The starting design is an antibody Fv set against ArsD, a bacterial repressor of the arsenical resistance operon. Its heavy chain reaches mostly into the target's loops, while its light chain spans a cysteine-rich loop and the start of a helix.

Target: MKKLTIYDPAMCCPTGVCGTDVDTKLVQLASFLGALDKSVFEVNRYGLTTEPAQYVSNVQVATMLKSEGVDVLPLVFLNDELLFSKDYPTVPTLSSKLGLASFSLFNK

Starting design: VH: EVQLVESGGGLVQPGRSLRLSCTASGFTSSDDYNSWVRQAPGKGLEWVAEILKNRHSIHTEYAESVKGRFTISRDDSKSIVYLQMNSLRTEDTALYYCTRMGTGFSDDDSGHFYDVEVWGKGTTVTVSS VL: DIQMTQSPSSVSASVGDRVTITCRASQSVSYGLNWYQQKPGKAPKLLIYAASYLVSGVPSRFSGSGSGTDFTLTISSLQPEDFASYFCQQRYTPPRTFGGGTKVEME

Folding the sequences together gives this model.
């Protein structure tokens, strides 16, 4: 099982899909993550203000936050490998990194 | 040292408007939660509204009791947060606090990379005929 | 909306007593739970964030525990300055609802 872990910056809710002005990139990302095959992927998504223990207990995350500040977020890991920092990936880019054949199923 | 000062409270008739201001001094990060919390006389705390502004998004949220009547906004150039309160009702009578919670990390708590939440002293809004 | 049920609503206690206050959320809020102290005529003061993390300068007699739906604030040995009202607040998702409060008063 592949473990996809996202350390989010401060957001209004766990996915950032809330309020009246919602970023379509975040909507597409939340949709894509929700549609992943849970027998293949374990998705963990942490919020900075609600689950700070997760940021502290991951040594790599804590070190990056201490040295670079919160502007390093989001941090996206596949298993223990850092895939993305500072900005959210697009669905096509993330899909490619996860080894999925076609992103067009989610983004057409 | 961050300090918050509210202003703009007063006595108003139902149906009228007020604008509250919250001025911050000291450290202010661009990645902040700013909120308004109210407390009616002899009552508990009620979250009213918040604004989150960071490099990824700008969000405002409101309690159901004030949605459509109140608007929170932020002027980063002046370090001021506003609460525009329209169509005021007697049940809006309360002491209004502004709050700020930064999302930067601090090393004042060993192993805790989390900013401290700051509250103002509050400004009183009384809505009565 | 996530409702926060806080109990007891009041407690009569003496200096040196152990005081326990509970807060229950109507659905999971993970660790997104703050505890506040409020003295008459003053703004609330944050004591504990993320369920169990003490704010710098808060005495170690205060502790928080729990996750999900059930949370506890404990004062291990009540001091004269601890007679106050205490509130929980969930920070997991808007609206950031407060519990109804607990007044800790001198017996």
């Amino acid at each position: 099982m592949k473990k996809l872990t996202i350390y989010d910056p401060a957001m209004c809710c766990p996915t950032g899909v809330c309020g009246t002005d919602v970023d379509t990139k975040l909507v597409q990302l939340a949709s894509f993550l929700g549609a992943l095959d849970k027998s293949v992927f374990e998705v963990n998504r942490y919020g900075l203000t609600t689950e700070p223990a997760q940021y502290v207990s991951n040594v790599q995350v804590a070190t990056m936050l201490k040295s670079e500040g919160v502007d390093v977020l989001p941090l996206v890991f596949l298993n223990d490998e850092l895939l993305f920092s500072k900005d959210y990936p697009t669905v096509p880019t993330l899909s490619s990194k996860l080894g999925l054949a076609s992103f067009s199923l989610f983004n057409k | 040292e961050v300090q918050l000062v509210e202003s703009g409270g007063g006595l108003v008739q139902p149906g009228r408007s007020l604008r509250l201001s919250c001025t911050a001094s000291g450290f202010t990060s661009s990645d902040d939660y700013n909120s308004w919390v109210r407390q009616a006389p002899g009552k508990g705390l009620e979250w009213v509204a918040e604004i989150l502004k960071n490099r990824h998004s700008i969000h405002t949220e409101y309690a159901e009791s004030v949605k459509g009547r109140f608007t929170i906004s932020r002027d980063d150039s002046k370090s001021i947060v506003y609460l525009q309160m329209n169509s005021l009702r007697t049940e809006d009578t309360a002491l209004y606090y502004c709050t700020r919670m930064g999302t930067g990390f601090s090393d004042d708590d060993s192993g805790h990379f989390y900013d401290v939440e700051v509250w103002g002293k509050g400004t009183t809004v009384t809505v009565s005929s | 909306d996530i409702q926060m049920t806080q109990s007891p609503s009041s407690v009569s206690a003496s200096v040196g007593d152990r005081v326990t206050i509970t807060c229950r959320a109507s659905q999971s809020v993970s660790y997104g739970l703050n505890w506040y102290q409020q003295k008459p005529g003053k703004a609330p003061k944050l004591l504990i964030y993320a369920a169990s993390y003490l704010v710098s300068g808060v005495p170690s007699r205060f502790s928080g525990s729990g996750s999900g739906t059930d949370f506890t604030l404990t004062i291990s040995s009540l001091q004269p300055e601890d007679f106050a009202s205490y509130f929980c607040q969930q920070r997991y998702t808007p609206p950031r609802t407060f519990g109804g409060g607990t007044k800790v008063e001198m017996e």

All structures and binding outcomes here are predictions, with no affinity measurements behind them. Numbering is sequential along each chain. Antibody residues are marked heavy or light, and the rest belong to the target.

Both chains meet at the target loop running from Pro9 to Pro14. Heavy CDR-H2 also reaches Leu73, Lys86 and Asp87, while CDR-H3 lies against Leu48, Thr49 and Leu65. This design is the current lead until a variant outdoes it.

## Step 1: heavy L52D

Heavy Leu52, in CDR-H2, rests against Ala10 and Met11. With aspartate there, predicted affinity falls. The variant cannot be placed reliably on the target, probably because a charged group is costly to bury against these nonpolar residues.

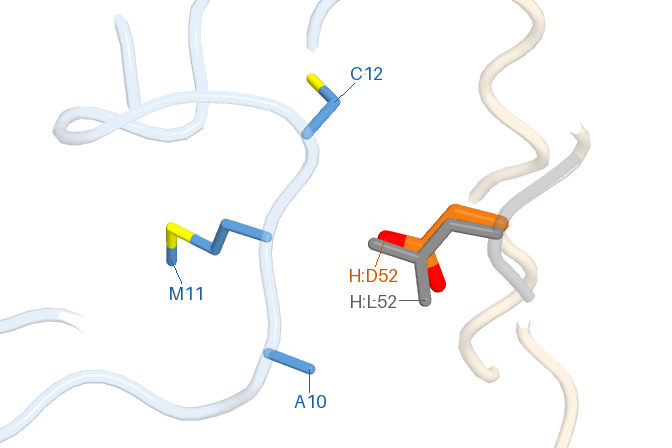
Heavy L52D overlaid on the earlier pose, with the old side chain gray, the new one orange, and target Ala10, Met11 and Cys12 blue. In every panel, a dashed line is a polar contact in that particular model; some don't hold up in repeat predictions, and the text doesn't count them.

## Step 2: light R96E

Light Arg96, in CDR-L3, hydrogen-bonds to the backbone of Cys12. Reversing its charge is predicted to weaken binding. No dependable arrangement emerges, and a likely cause is that glutamate cannot donate a hydrogen bond as arginine does.

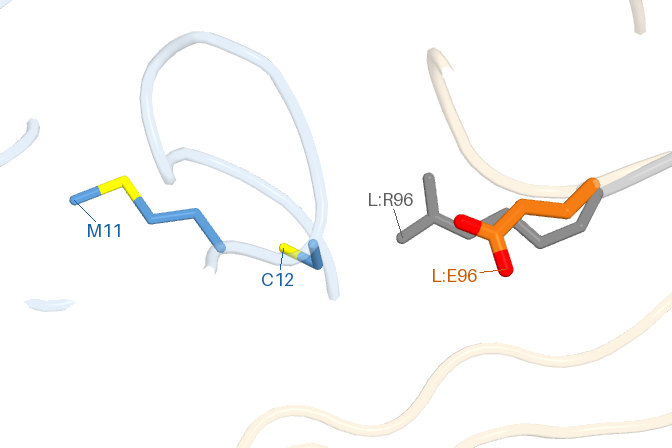
Light R96E overlaid on the earlier pose, beside target Met11 and Cys12.

## Step 3: heavy E50K and light T93I

Heavy Glu50 in CDR-H2 grazes Cys12, and light Thr93 in CDR-L3 brushes Cys12 and Cys13. Changing both lowers predicted affinity and leaves the placement uncertain. Such faint contacts do not explain the loss.

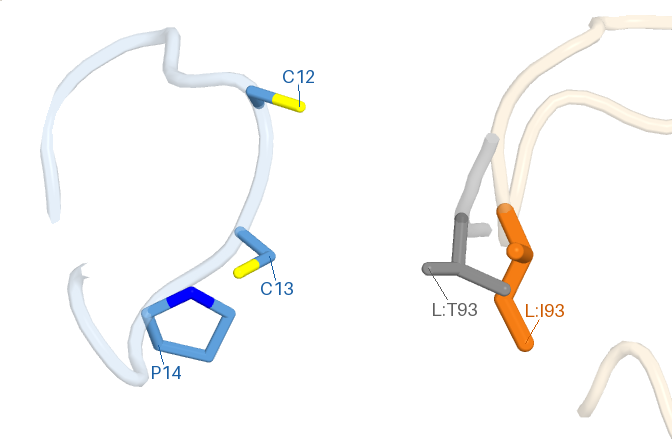
Light T93I near target Cys12, Cys13 and Pro14.

## Step 4: heavy H56K

Heavy His56, in CDR-H2, nestles among Pro9, Pro74 and Tyr88 and hydrogen-bonds to the Leu73 backbone. Lysine is predicted to weaken binding. Its contacts are unresolved, but a flexible, charged chain seems a poor substitute for a compact polar ring.

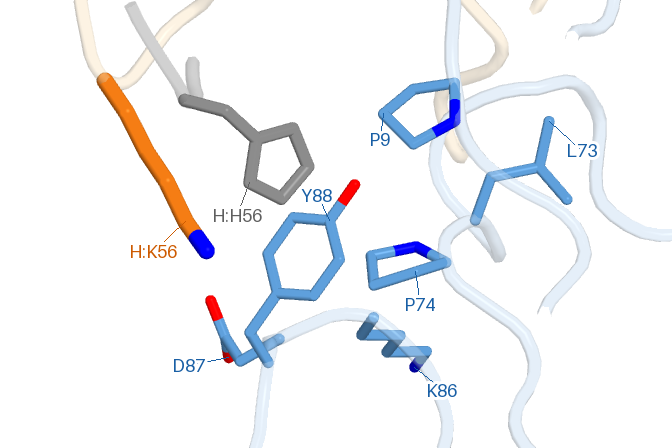
Heavy H56K overlaid on the earlier pose, among target Pro9, Leu73, Pro74 and Tyr88.

## Step 5: heavy T103A and light Y92R

Heavy Thr103 in CDR-H3 touches Ala10 and Leu48, while light Tyr92 in CDR-L3 leans on Pro14 and Thr50. Predicted affinity falls for the pair, and the modelled complex is unreliable. Either change could cost packing, since one shortens a side chain and the other removes a ring.

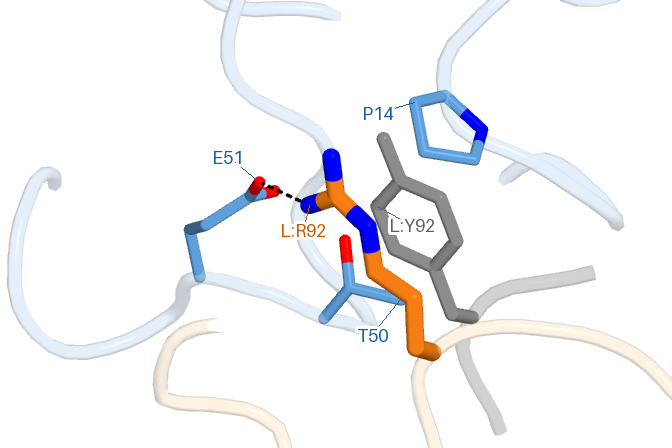
Light Y92R near target Pro14, Thr50 and Glu51.

## Step 6: heavy D31G and light A50L

Heavy Asp31 in CDR-H1 just reaches Val70, and light Ala50 in CDR-L2 sits against Pro52. Together the changes are predicted to weaken binding, with no clear docking position. Leucine may crowd the proline, or glycine may loosen its own loop.

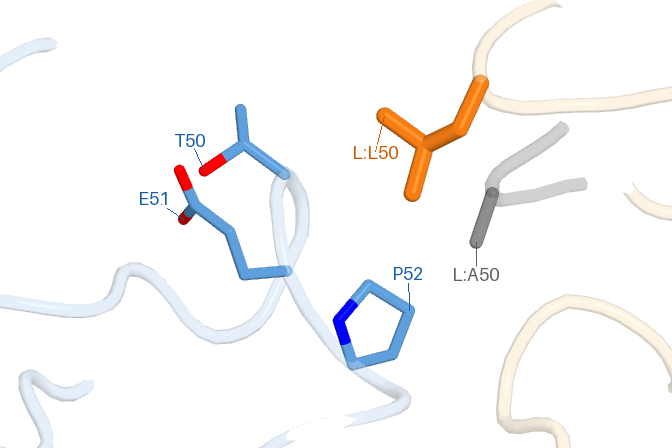
Light A50L beside target Thr50, Glu51 and Pro52.

## Step 7: light Y92R

Light Tyr92, the ring against Pro14 and Thr50, now changes alone. Predicted affinity falls, so this change is harmful even without heavy T103A. The fit is again uncertain, and arginine probably loses the close packing that aromatic rings make with proline.

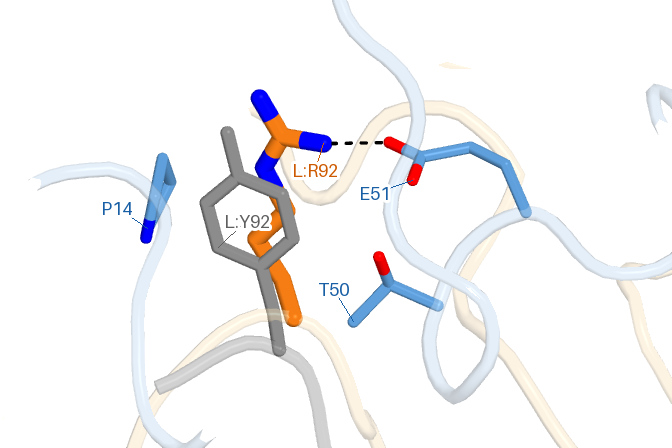
Light Y92R with target Pro14, Thr50 and Glu51.

## Step 8: heavy N54Q

Heavy Asn54, in CDR-H2, hydrogen-bonds to the Ala10 backbone. Lengthening it to glutamine lowers predicted affinity. No trustworthy structure results, but because the amide is retained, the loss suggests that reach matters here.

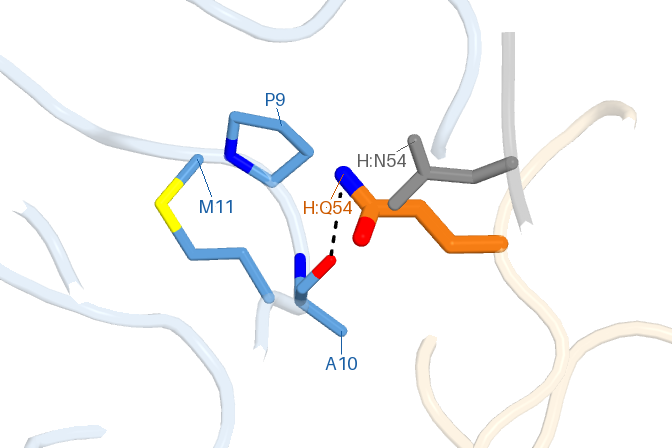
Heavy N54Q beside target Pro9, Ala10 and Met11.

## Step 9: heavy L52W

Tryptophan replaces heavy Leu52 against Ala10 and Met11. This is predicted to weaken binding, and the variant finds no convincing seat. Alongside the aspartate result, that suggests the site needs moderate size as well as nonpolar character.

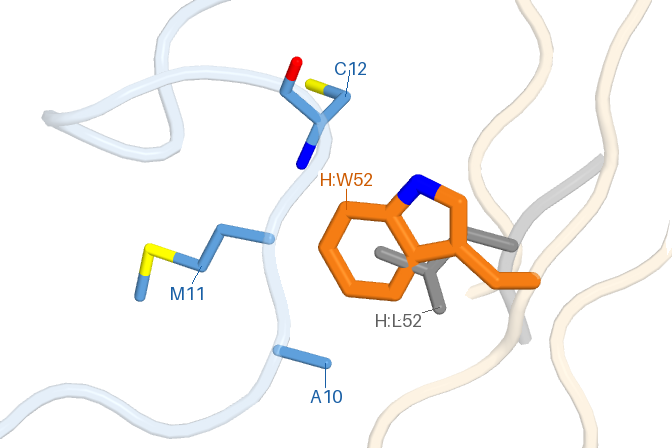
Heavy L52W overlaid on the earlier pose, with target Ala10, Met11 and Cys12.

## Step 10: light Y53G

Light Tyr53, in CDR-L2, covers Ala53 in the target's helix. When its side chain is removed, predicted affinity falls. The binding geometry becomes unclear, plausibly because glycine gives up that packing and adds flexibility. The starting design remains the current lead.

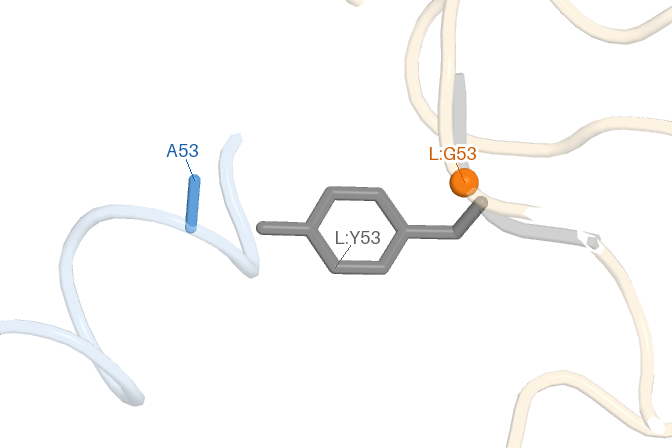
Light Y53G overlaid on the earlier pose, next to target Ala53.

## Step 11: heavy T103Y and H112F

Both changes lie in CDR-H3, where heavy Thr103 touches Ala10 and Leu48 and heavy His112 has no lasting target contact. Predicted affinity rises, and the pair enters the current lead.

Heavy Tyr103 keeps the old packing and adds a hydrogen bond to Thr49, while heavy Phe112 reaches Val56. Elsewhere, heavy Phe113 settles against Val70, and heavy Glu61, in the framework, loses its bond to the Gly19 backbone. Broader coverage of nonpolar surface probably outweighs that loss, though neither change can be credited alone.

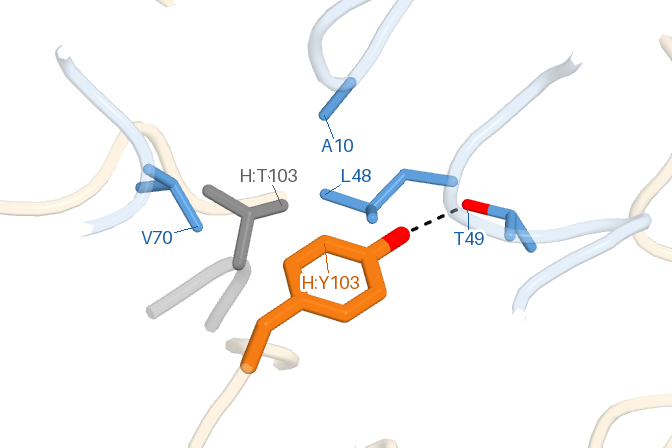
Heavy T103Y among target Ala10, Leu48, Thr49 and Val70.

## Step 12: heavy H56K

Lysine replaces heavy His56 in the current lead, where the ring lies against Pro9 and Pro74. Predicted affinity falls sharply, with no reliable placement. The altered CDR-H3 apparently cannot make up for losing histidine's fit.

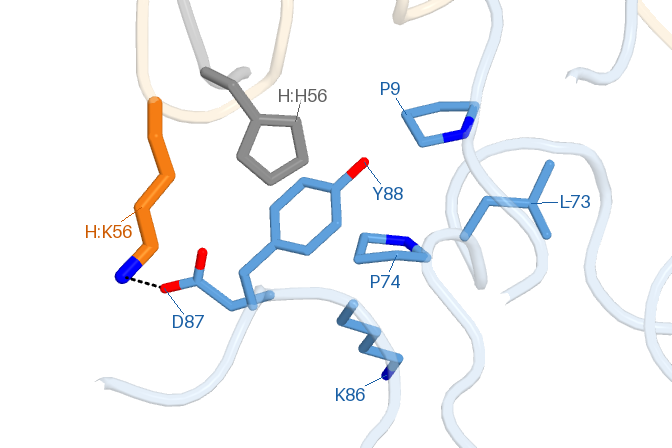
Heavy H56K among target Pro9, Leu73, Pro74 and Tyr88.

## Step 13: heavy R55S

Heavy Arg55, in CDR-H2, forms a salt bridge with Asp87, lies along Lys86 and hydrogen-bonds to the Asp71 and Lys86 backbones. Serine is predicted to weaken binding greatly. Its contacts cannot be assigned, but a short, neutral side chain is unlikely to span this network or complement Asp87's charge.

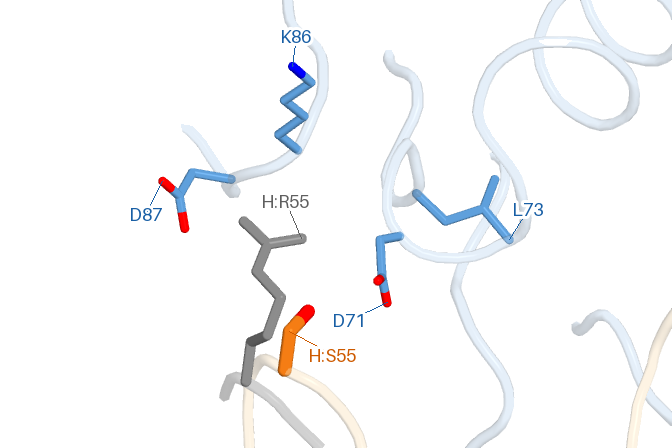
Heavy R55S with target Asp71, Leu73, Lys86 and Asp87.

## Step 14: heavy Y103F and light Y53F

Heavy Tyr103 touches Ala10 and Leu48 and hydrogen-bonds to Thr49. Light Tyr53 now covers Pro52 and Ala53 and bonds to the latter's backbone. Removing both hydroxyls is predicted to strengthen binding, and both changes carry forward.

Heavy Phe103 rests on Leu48 and Thr49, and light Phe53 stays over Pro52 and Ala53. Heavy Tyr33 regains a contact with Thr49 that it had at the start, and heavy Phe113 shifts from Val70 to Val56. The rings seem to matter more than the lost hydrogen bonds, perhaps because burying a hydroxyl means stripping away its water. Each change's share is unknown.

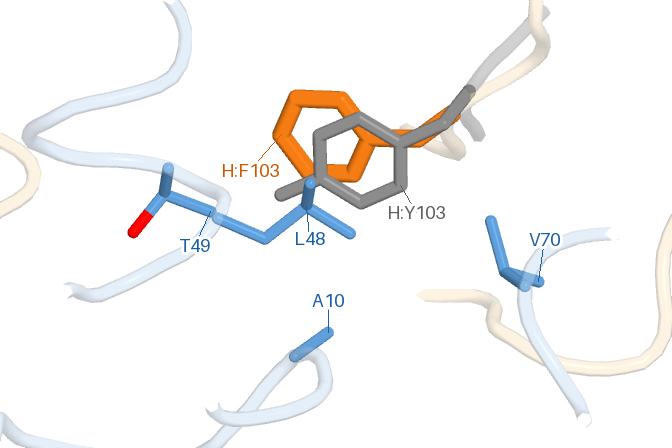
Heavy Y103F among target Ala10, Leu48, Thr49 and Val70.

## Step 15: heavy H56V and light Y92H

In the current lead, heavy His56 touches Pro9 and bonds to the Leu73 backbone, while light Tyr92 leans on Pro14. With both replaced, predicted affinity falls. Heavy Val56 meets Pro9 and Tyr88, and light His92 still reaches Pro14. The missing bond to Leu73 may be responsible, although the smaller light-chain ring could contribute.

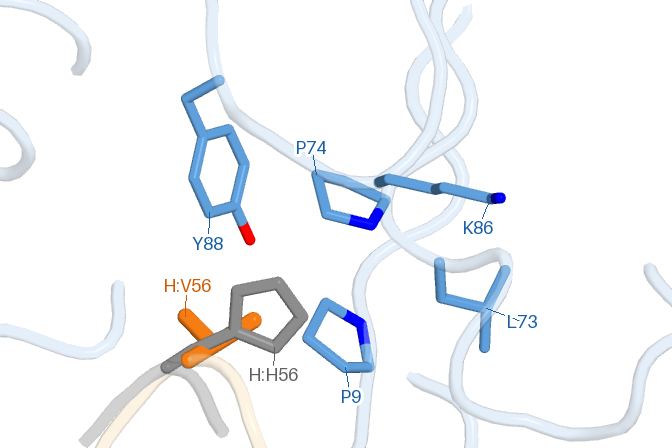
Heavy H56V among target Pro9, Leu73, Pro74 and Tyr88.

## Step 16: heavy L52E and F103Y

Heavy Leu52 sits against Ala10 and Met11, and heavy Phe103 against Leu48 and Thr49. The paired changes send predicted affinity steeply down and leave no credible complex. Glutamate is the likelier cause, since aspartate also fares poorly there and heavy Tyr103 served in an earlier lead, but this step does not separate them.

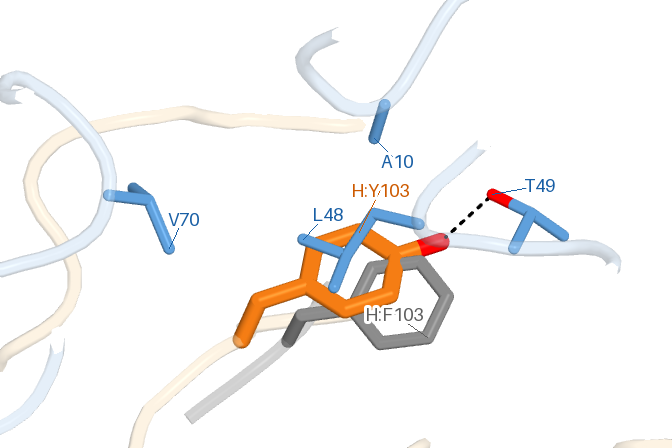
Heavy F103Y beside target Ala10, Leu48, Thr49 and Val70.

## Step 17: heavy D31N

Heavy Asp31 now presses against Val70, close to the like charge of Asp71. With neutral asparagine, predicted affinity rises, and the change is kept. Heavy Asn31 makes no persistent target contact, while heavy His56 recovers its contact with Pro74. Relief of charge repulsion is the likely benefit.

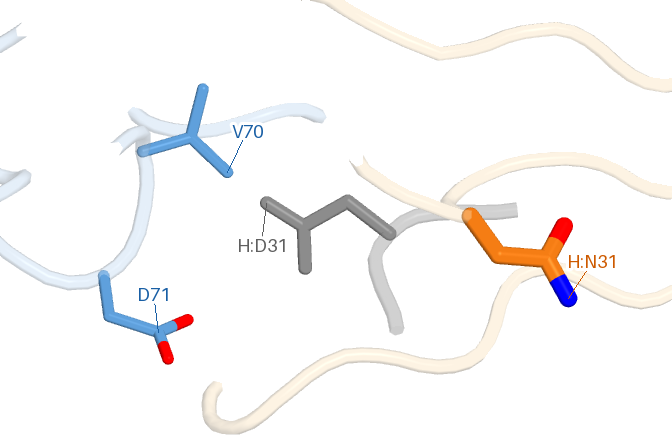
Heavy D31N near target Val70 and Asp71.

## What the predictions favor

The best design carries heavy D31N, T103F and H112F with light Y53F, and its predicted affinity is far above that of the start.

Final design: VH: EVQLVESGGGLVQPGRSLRLSCTASGFTSSNDYNSWVRQAPGKGLEWVAEILKNRHSIHTEYAESVKGRFTISRDDSKSIVYLQMNSLRTEDTALYYCTRMGFGFSDDDSGFFYDVEVWGKGTTVTVSS VL: DIQMTQSPSSVSASVGDRVTITCRASQSVSYGLNWYQQKPGKAPKLLIYAASFLVSGVPSRFSGSGSGTDFTLTISSLQPEDFASYFCQQRYTPPRTFGGGTKVEME

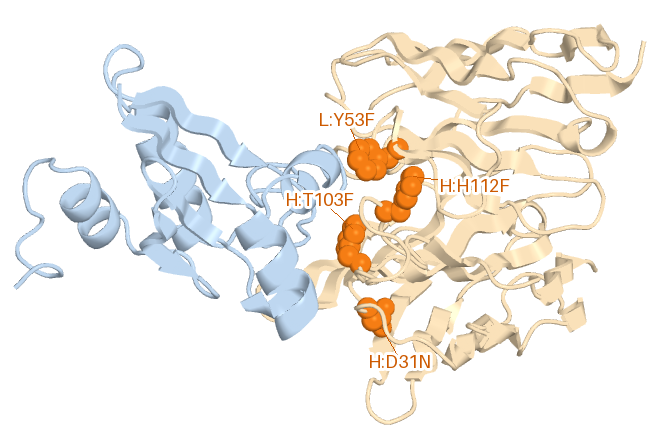
The final complex, with the target pale blue, the antibody pale orange and the side chains that differ from the start as orange spheres.

The predictions favor keeping CDR-H2 intact: a medium-sized nonpolar side chain at heavy 52, a short amide at heavy 54, arginine at heavy 55 facing Asp87, and histidine at heavy 56 for packing and backbone bonding. In CDR-L3, they favor light Tyr92 on Pro14 and light Arg96 bonded to the Cys12 backbone. Heavy Tyr33, Phe105 and Phe113 also support the modelled interface, though none was varied.

Around that core, the preferred combination puts phenylalanine at heavy 103 against Leu48 and at light 53 over Pro52 and Ala53. The case for heavy Phe112 is less clear, as it was never tested alone and lacks a steady contact in the final complex. Near Asp71, a neutral amide at heavy 31 is favored over an acid. The predictions argue against acids or extra bulk at heavy 52, positive charges in place of the rings at heavy 56 and light 92, stripping the ring from light 53, and disturbing the side chains that grip the target's backbone from CDR-H2 and CDR-L3.